The target is a fertility inhibition FinO-like protein from Cyanophyceae.

Target sequence: MDARSEITIKISGSLPPAKPAPNKKVEVELVDQNGLLFRVLLNGKSWRKAEANASEFAEWVASVSGKLAHNPETGFEIIDAGIQIFEKKKKDTTPVESDAVTESQASASA

Starting antibody Fv (H: marks heavy-chain and L: light-chain residues, numbered sequentially; unprefixed residues are the target's): VH: QVQLQESGPGLVKPSETLSLTCTVSGYVIRSFDYFNWIRQPFGKGLEWMGYISDYGDTSFNPSLKNRVTISRDTSKNQFSLKLSSVTAADTAVYYCARIGSTEYEVYWGQGTTVTVSS VL: DIQMTQSPSSLSASVGDRVTITCRASQDIDRYLNWYQQKPGKAPKLLIYYATSLQSGVPSRFSGSGSGTDYTFTISSLQPEDIATYFCQQGYDAPFTFGGGTKLEIK

The predicted pose of the binder on its target:
């Protein structure tokens, strides 16, 4: 059986700090909601662009994705990784004229 | 404490293949390590020859015209250099070096002299 | 290939002097620039990485600066043990080329 793992980690709030790495890369560490540590090597230019967008956008979500690998001595790593960052926008609600009773539940999430 | 040690023959005949092994001890794995070969002709500058990464990615100096192969044996904590079709111009001190991305840790071997002579 | 032009090729200075060595890259290397010290018969030792970051255990008299194509290595107060040859190396693109070196001697 040939199996390959892909992983995506979603980030909000703040981006972790990055350290310089060889070959135009940066290294970051991610800790998920379960406390698992992932080491990630990313293109430095892409990371700096994500940092700039994170500071510009009021609310955002970033996705770090790549191939999951395991180093027996250091744990999980993400190789061939990339980052994408998306601005969250508030739900646009236009008032509607209605004679009906409207039950409104705001379900926007940031 | 990480230590690297080069080993292999110090004398190689022209047109043959130079073969060296680097043994790594005390290795503390950080993320995304690169295992390099660098050479230095006596009294001259340093030339990067290539690397192999923890995950088997390789990169080689194109000036060496595909004469370089770098491989690793993780079970023995070793990586190796082969340089084919050697000439007297390949006479140098050969260093192995580990470059780690985390904290940018760099460790060099002590170097081994290889002479290419008839 | 990225060429690294290092100057001067040799330098004499007195203990306590400020010493400056420069490297110019043939293209923008985005601060992926290392400085090494090599003493005779020994392997190089990394002093500075990413242009300005001091390696652990390296004395604070050593520093680096620069961006783009132009980089500078400085010893703020030269000590007798600093006799060595110093090399820059770009870490931006393979092949990861070195400068020609600066042989530093003390008067």

Every structure here, and every gain, loss or tie, is computed rather than measured.

Does the mutant with G to T at position L:91 outperform the starting design at binding?

Prediction: Yes, it does, and it becomes the reference. This CDR-L3 residue keeps its backbone hydrogen bond with N23, while the new side chain rests against P22, probably filling space that glycine leaves empty. L:Y92 also gains a backbone bond with K24.

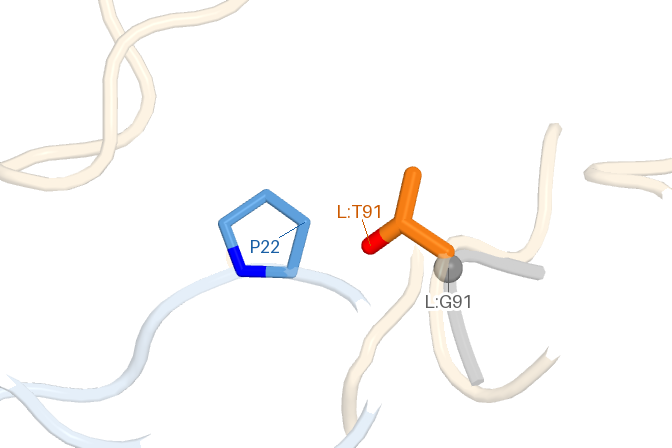
G to T at position L:91 beside P22, with the old side chain gray, the new one orange and target residues blue. Throughout, dashed lines are the polar contacts of just the one model drawn; the text counts only contacts that most of the models share.

Is combining Y to F at position L:32 with T to S at position L:91 a gain or a loss for binding?

Prediction: Seemingly a loss, so the reference stays. Without its hydroxyl, L:F32 in CDR-L1 loses the hydrogen bond to the K25 backbone, and its contact with K24 goes too. L:S91, a methyl group shorter, no longer reaches P22. Either substitution could be responsible.

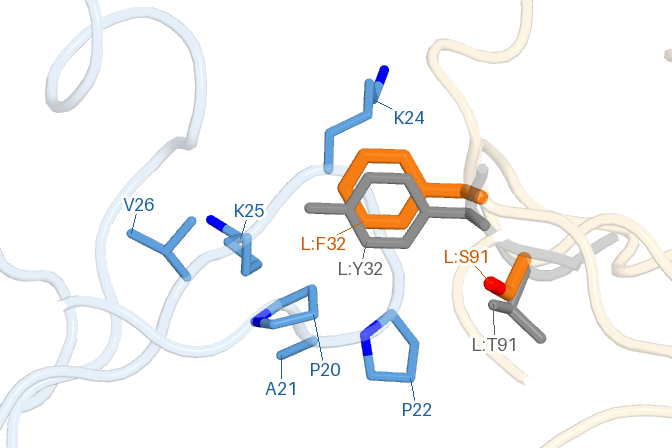
Y to F at position L:32 and T to S at position L:91, near P22, K24 and K25.

After D to R at position H:33 and S to V at position H:101, does binding go down?

Prediction: No, it rises sharply, and this mutant becomes the reference. In CDR-H1, H:D33 has no steady contact, whereas arginine forms a salt bridge with E73. In CDR-H3, valine trades the serine's hydrogen bond to E27 for broader packing along P20, A21 and P22, a nonpolar stretch that plausibly suits it. The two substitutions cannot be credited separately.

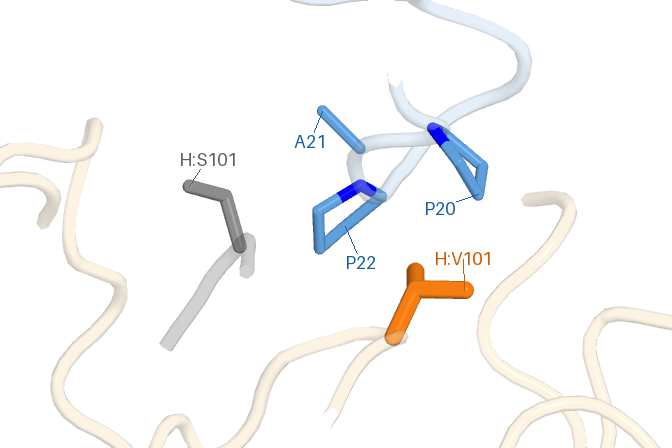
S to V at position H:101 beside P20, A21 and P22, with the old binder laid onto the new pose.

With V to S at position H:28, R to P at position H:30 and R to E at position H:33, is the antibody a weaker or stronger partner?

Prediction: Stronger, it appears, and all three CDR-H1 substitutions enter the reference. H:R30 sits close to the similarly charged R39; proline removes that repulsion, hydrogen-bonds to R39 through its backbone and packs against T74. Relief there may outweigh the apparent costs: H:S28 gives up contact with E73, and H:E33 turns the salt bridge with E73 into a meeting of like charges. That bridge is evidently dispensable here.

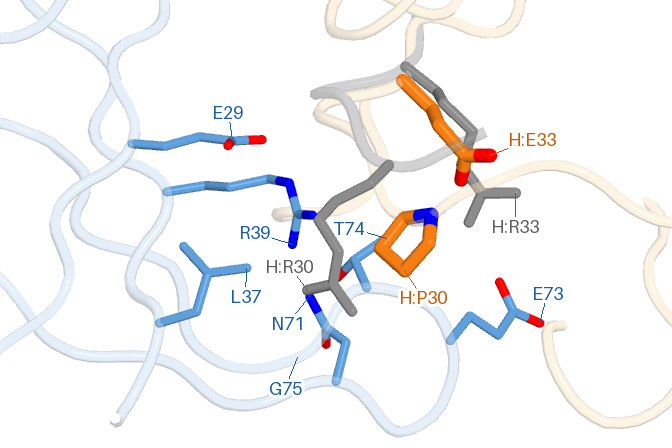
R to P at position H:30 and R to E at position H:33, near R39, E73 and T74.

Does the mutant with S to G at position H:31, T to R at position H:102 and F to L at position L:96 outperform the reference?

Prediction: No, it falls far short. H:T102 in CDR-H3 hydrogen-bonds to E27 and, through its backbone, to K19. Arginine replaces these bonds with a salt bridge to E29 but brings its positive charge near K19. In CDR-L3, leucine loses the phenylalanine's packing on P22 and only grazes N23. Position H:31 makes little contact either way.

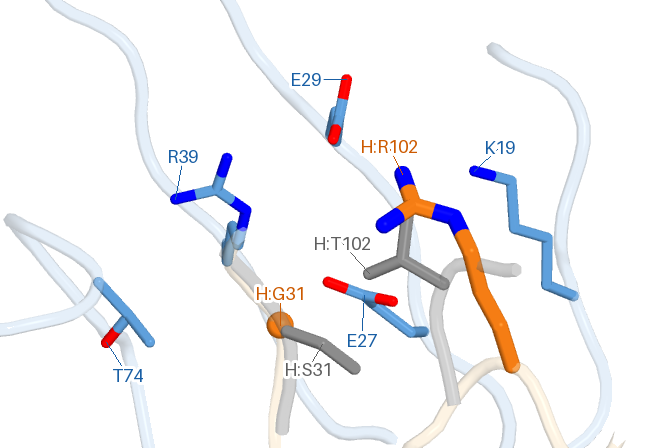
T to R at position H:102 and S to G at position H:31, near K19, E29 and R39, with the old binder laid onto the new pose.

Is pairing Y to T at position H:55 with T to R at position H:102 a gain or a loss?

Prediction: Seemingly a large loss, and neither is kept. The H:Y55 ring in CDR-H2 lies against the hydrophobic L41 and I79, whereas the shorter threonine leaves L41 and scarcely reaches I79. H:R102 again gives up both hydrogen bonds, this time with no salt bridge in return.

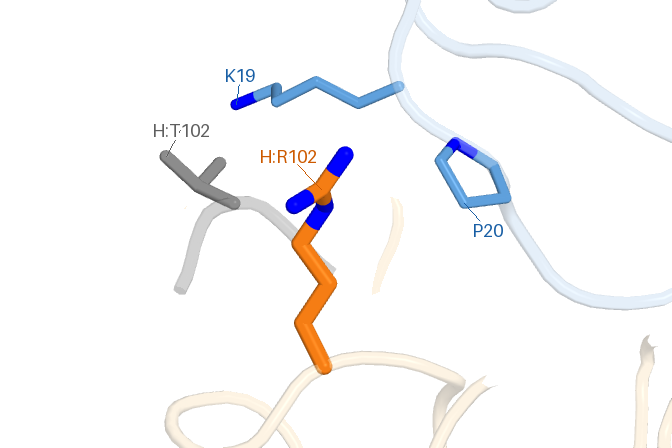
T to R at position H:102 near K19 and P20, with the old binder laid onto the new pose.

After D to N at position H:54, does binding go down?

Prediction: No, it stays about level, and the reference is unchanged. This CDR-H2 aspartate hydrogen-bonds to N71 but sits near the acidic E77. Neutral asparagine removes the repulsion and bonds to E77 instead of N71, apparently an even exchange.

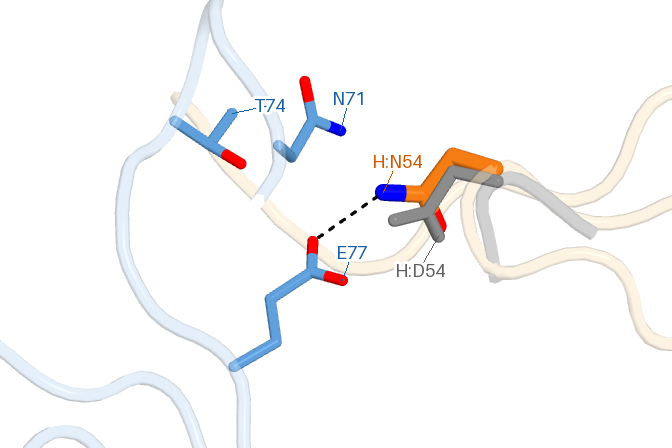
D to N at position H:54, near N71, T74 and E77.

With D to N at position H:54, T to R at position H:102 and F to L at position L:96, is the antibody a weaker or stronger partner?

Prediction: Much weaker, it appears, so the reference stands. H:R102 forms a salt bridge with E27 but loses the backbone bond to K19, and L:L96 again leaves P22. H:N54 has no steady contact here, but since it is neutral alone, suspicion falls on the other two.

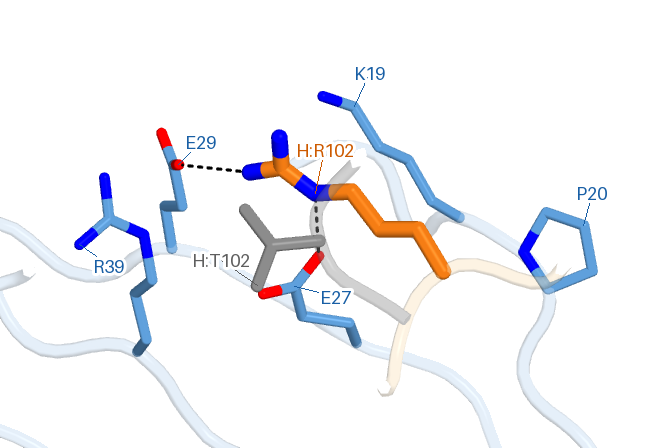
T to R at position H:102 near K19, E27 and E29, with the old binder laid onto the new pose.

Does the mutant with F to N at position H:32, D to N at position L:30 and Y to H at position L:92 outperform the reference?

Prediction: No, it does far worse and is dropped. Its pose is too uncertain to read new contacts from. In the reference, H:F32 packs against E27, R39, V40, L41, E77 and I79, a broad patch that a small polar asparagine would probably cover poorly. The other substitutions put at risk the L:D30 salt bridge with R48 and the L:Y92 packing on K24.

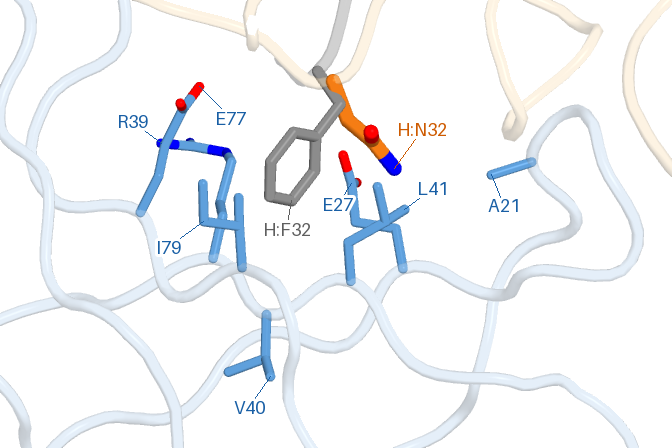
F to N at position H:32 near R39, V40, L41 and I79, with the mutant laid onto the earlier design's pose.

Is combining V to A at position H:101 with Y to L at position L:32 a gain or a loss?

Prediction: Seemingly a heavy loss, and neither is adopted. Valine rests on A21 and E27, while alanine only brushes the P20 to P22 stretch. L:L32 still packs along that stretch but loses the tyrosine's contact with K24 and its bond to the K25 backbone, as phenylalanine does. The pose also shifts, which makes blame harder to assign.

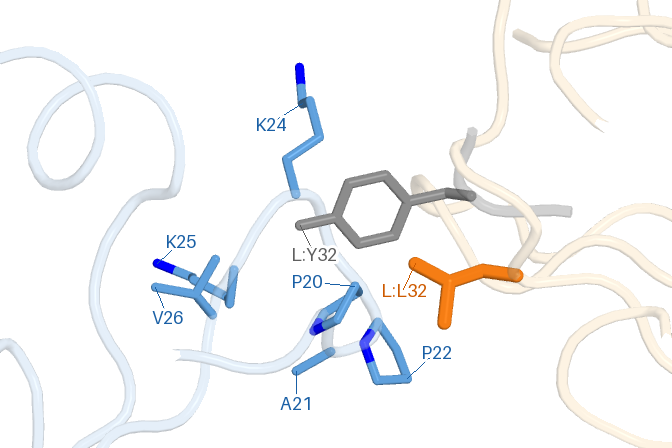
Y to L at position L:32, near P20, A21, P22, K24 and K25.

After Y to T at position H:55 alone, does binding go down?

Prediction: Yes, it goes down, so tyrosine stays. Threonine touches I79 but not L41, suggesting that a large side chain is needed to span both. The drop is smaller than when H:R102 accompanies it, which points to an added cost from that arginine.

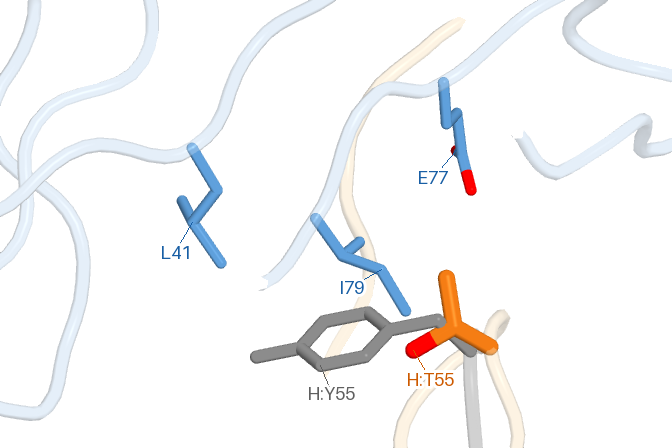
Y to T at position H:55, near L41, E77 and I79.

With Y to A at position H:51, is the antibody a weaker or stronger partner?

Prediction: Far weaker, it appears, and the reference is retained. This CDR-H2 tyrosine hydrogen-bonds to N23, which alanine cannot reach. H:Y34 picks up a bond to N23, but H:F32 loses its contact with I79 and its backbone bond to E27. The ring may therefore also support neighbouring loops.

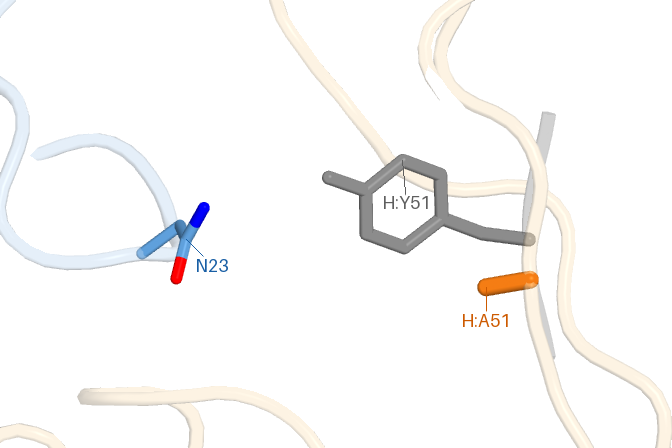
Y to A at position H:51, near N23.

Does the mutant with S to G at position H:31, T to R at position H:102 and T to S at position L:52 outperform the reference?

Prediction: No, it underperforms badly and is set aside. Position H:31 remains marginal, and L:52 in CDR-L2 has no steady contact before or after. H:R102 forms salt bridges with both E27 and E29, yet lies near the positive K19 and R39. This mixed-charge site seems better served by a small, neutral hydrogen bonder.

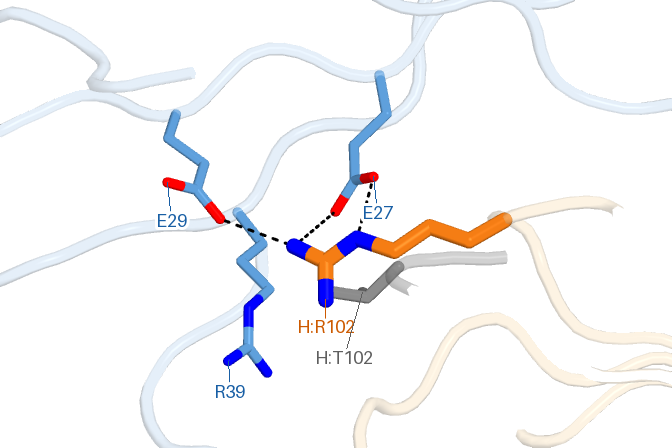
T to R at position H:102 near E27, E29 and R39, with the old binder laid onto the new pose.

Is combining P to I at position H:30, Y to L at position H:34 and T to P at position L:91 a gain or a loss?

Prediction: Seemingly a loss, leaving the reference in place. H:I30 lacks the proline's backbone bond to R39 and hardly meets T74. H:L34 still packs on P22, and L:P91 keeps the backbone bond with N23. The clearest local damage is at H:30, though this mutant does not isolate it.

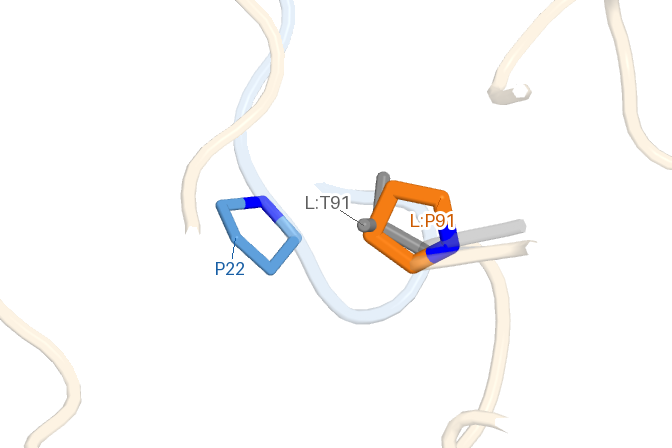
T to P at position L:91, beside P22.

After V to Y at position H:101, does binding go down?

Prediction: Yes, steeply, so valine stays. Tyrosine packs along P20, A21 and P22 and bonds to the A21 backbone. However, neighbouring H:T102 loses its bonds to K19 and E27, and H:I99 leaves P22. The bulky ring probably gains its contacts by displacing the rest of CDR-H3.

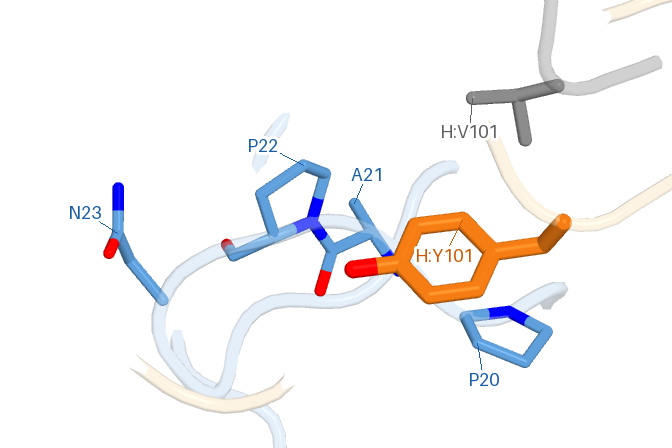
V to Y at position H:101 beside P20, A21 and P22, with the old binder laid onto the new pose.

With S to Y at position H:31, is the antibody a weaker or stronger partner?

Prediction: Much weaker, it appears, and the substitution is not kept. Serine only skims the target, while tyrosine packs against R39. Meanwhile the backbone bonds from H:F32 to E27 and from H:T102 to K19 disappear, as does the H:I99 contact with P22. The ring may be too large to fit without disturbing them.

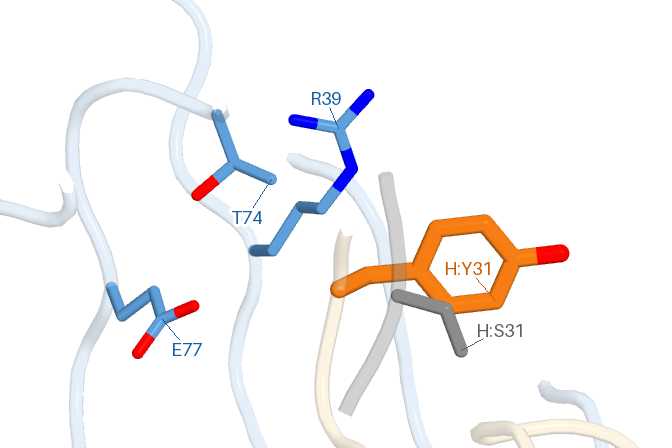
S to Y at position H:31 near R39, T74 and E77, with the old binder laid onto the new pose.

The best design overall carries H:S28, H:P30, H:E33, H:V101 and L:T91. It has a confidently modelled interface and is predicted to bind far better than the starting design.

Final sequence: VH: QVQLQESGPGLVKPSETLSLTCTVSGYSIPSFEYFNWIRQPFGKGLEWMGYISDYGDTSFNPSLKNRVTISRDTSKNQFSLKLSSVTAADTAVYYCARIGVTEYEVYWGQGTTVTVSS VL: DIQMTQSPSSLSASVGDRVTITCRASQDIDRYLNWYQQKPGKAPKLLIYYATSLQSGVPSRFSGSGSGTDYTFTISSLQPEDIATYFCQQTYDAPFTFGGGTKLEIK

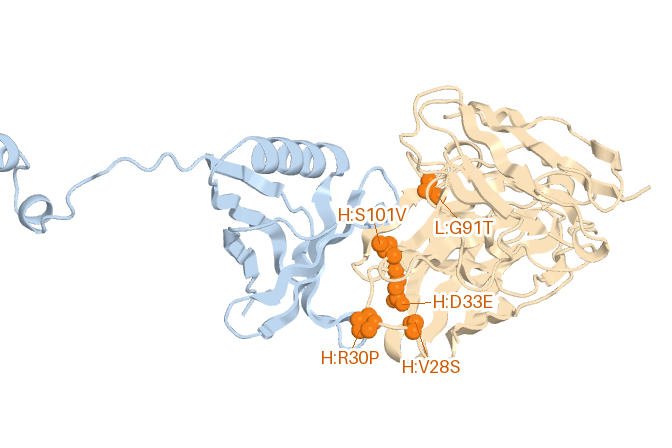
The whole final complex, with the target pale blue, the binder pale orange and side chains that differ from the start as orange spheres.

Against this target, the predictions favor close coverage of two surfaces. Along K19 to K25 and nearby E27, they favor compact side chains at H:101 (valine), H:102 and L:91 (both threonine). Around these sit aromatics: tyrosines at H:51 and L:32 to hydrogen-bond with N23 and the K25 backbone, and phenylalanine at L:96 against P22. On the patch around V40, L41 and I79, they favor large rings at H:32 and H:55, with proline at H:30 and a small serine at H:31 near R39. The salt bridges from L:D30 to R48 and L:D93 to K24 remain, though neither is tested alone, and H:54 accepts either aspartate or asparagine.

The predictions argue against shrinking the contacting aromatics, placing tyrosine at H:31 or H:101, or putting arginine at H:102, although that arginine is only tried in combination. A new contact or salt bridge seems a poor trade when it costs the hydrogen bonds and packing around it.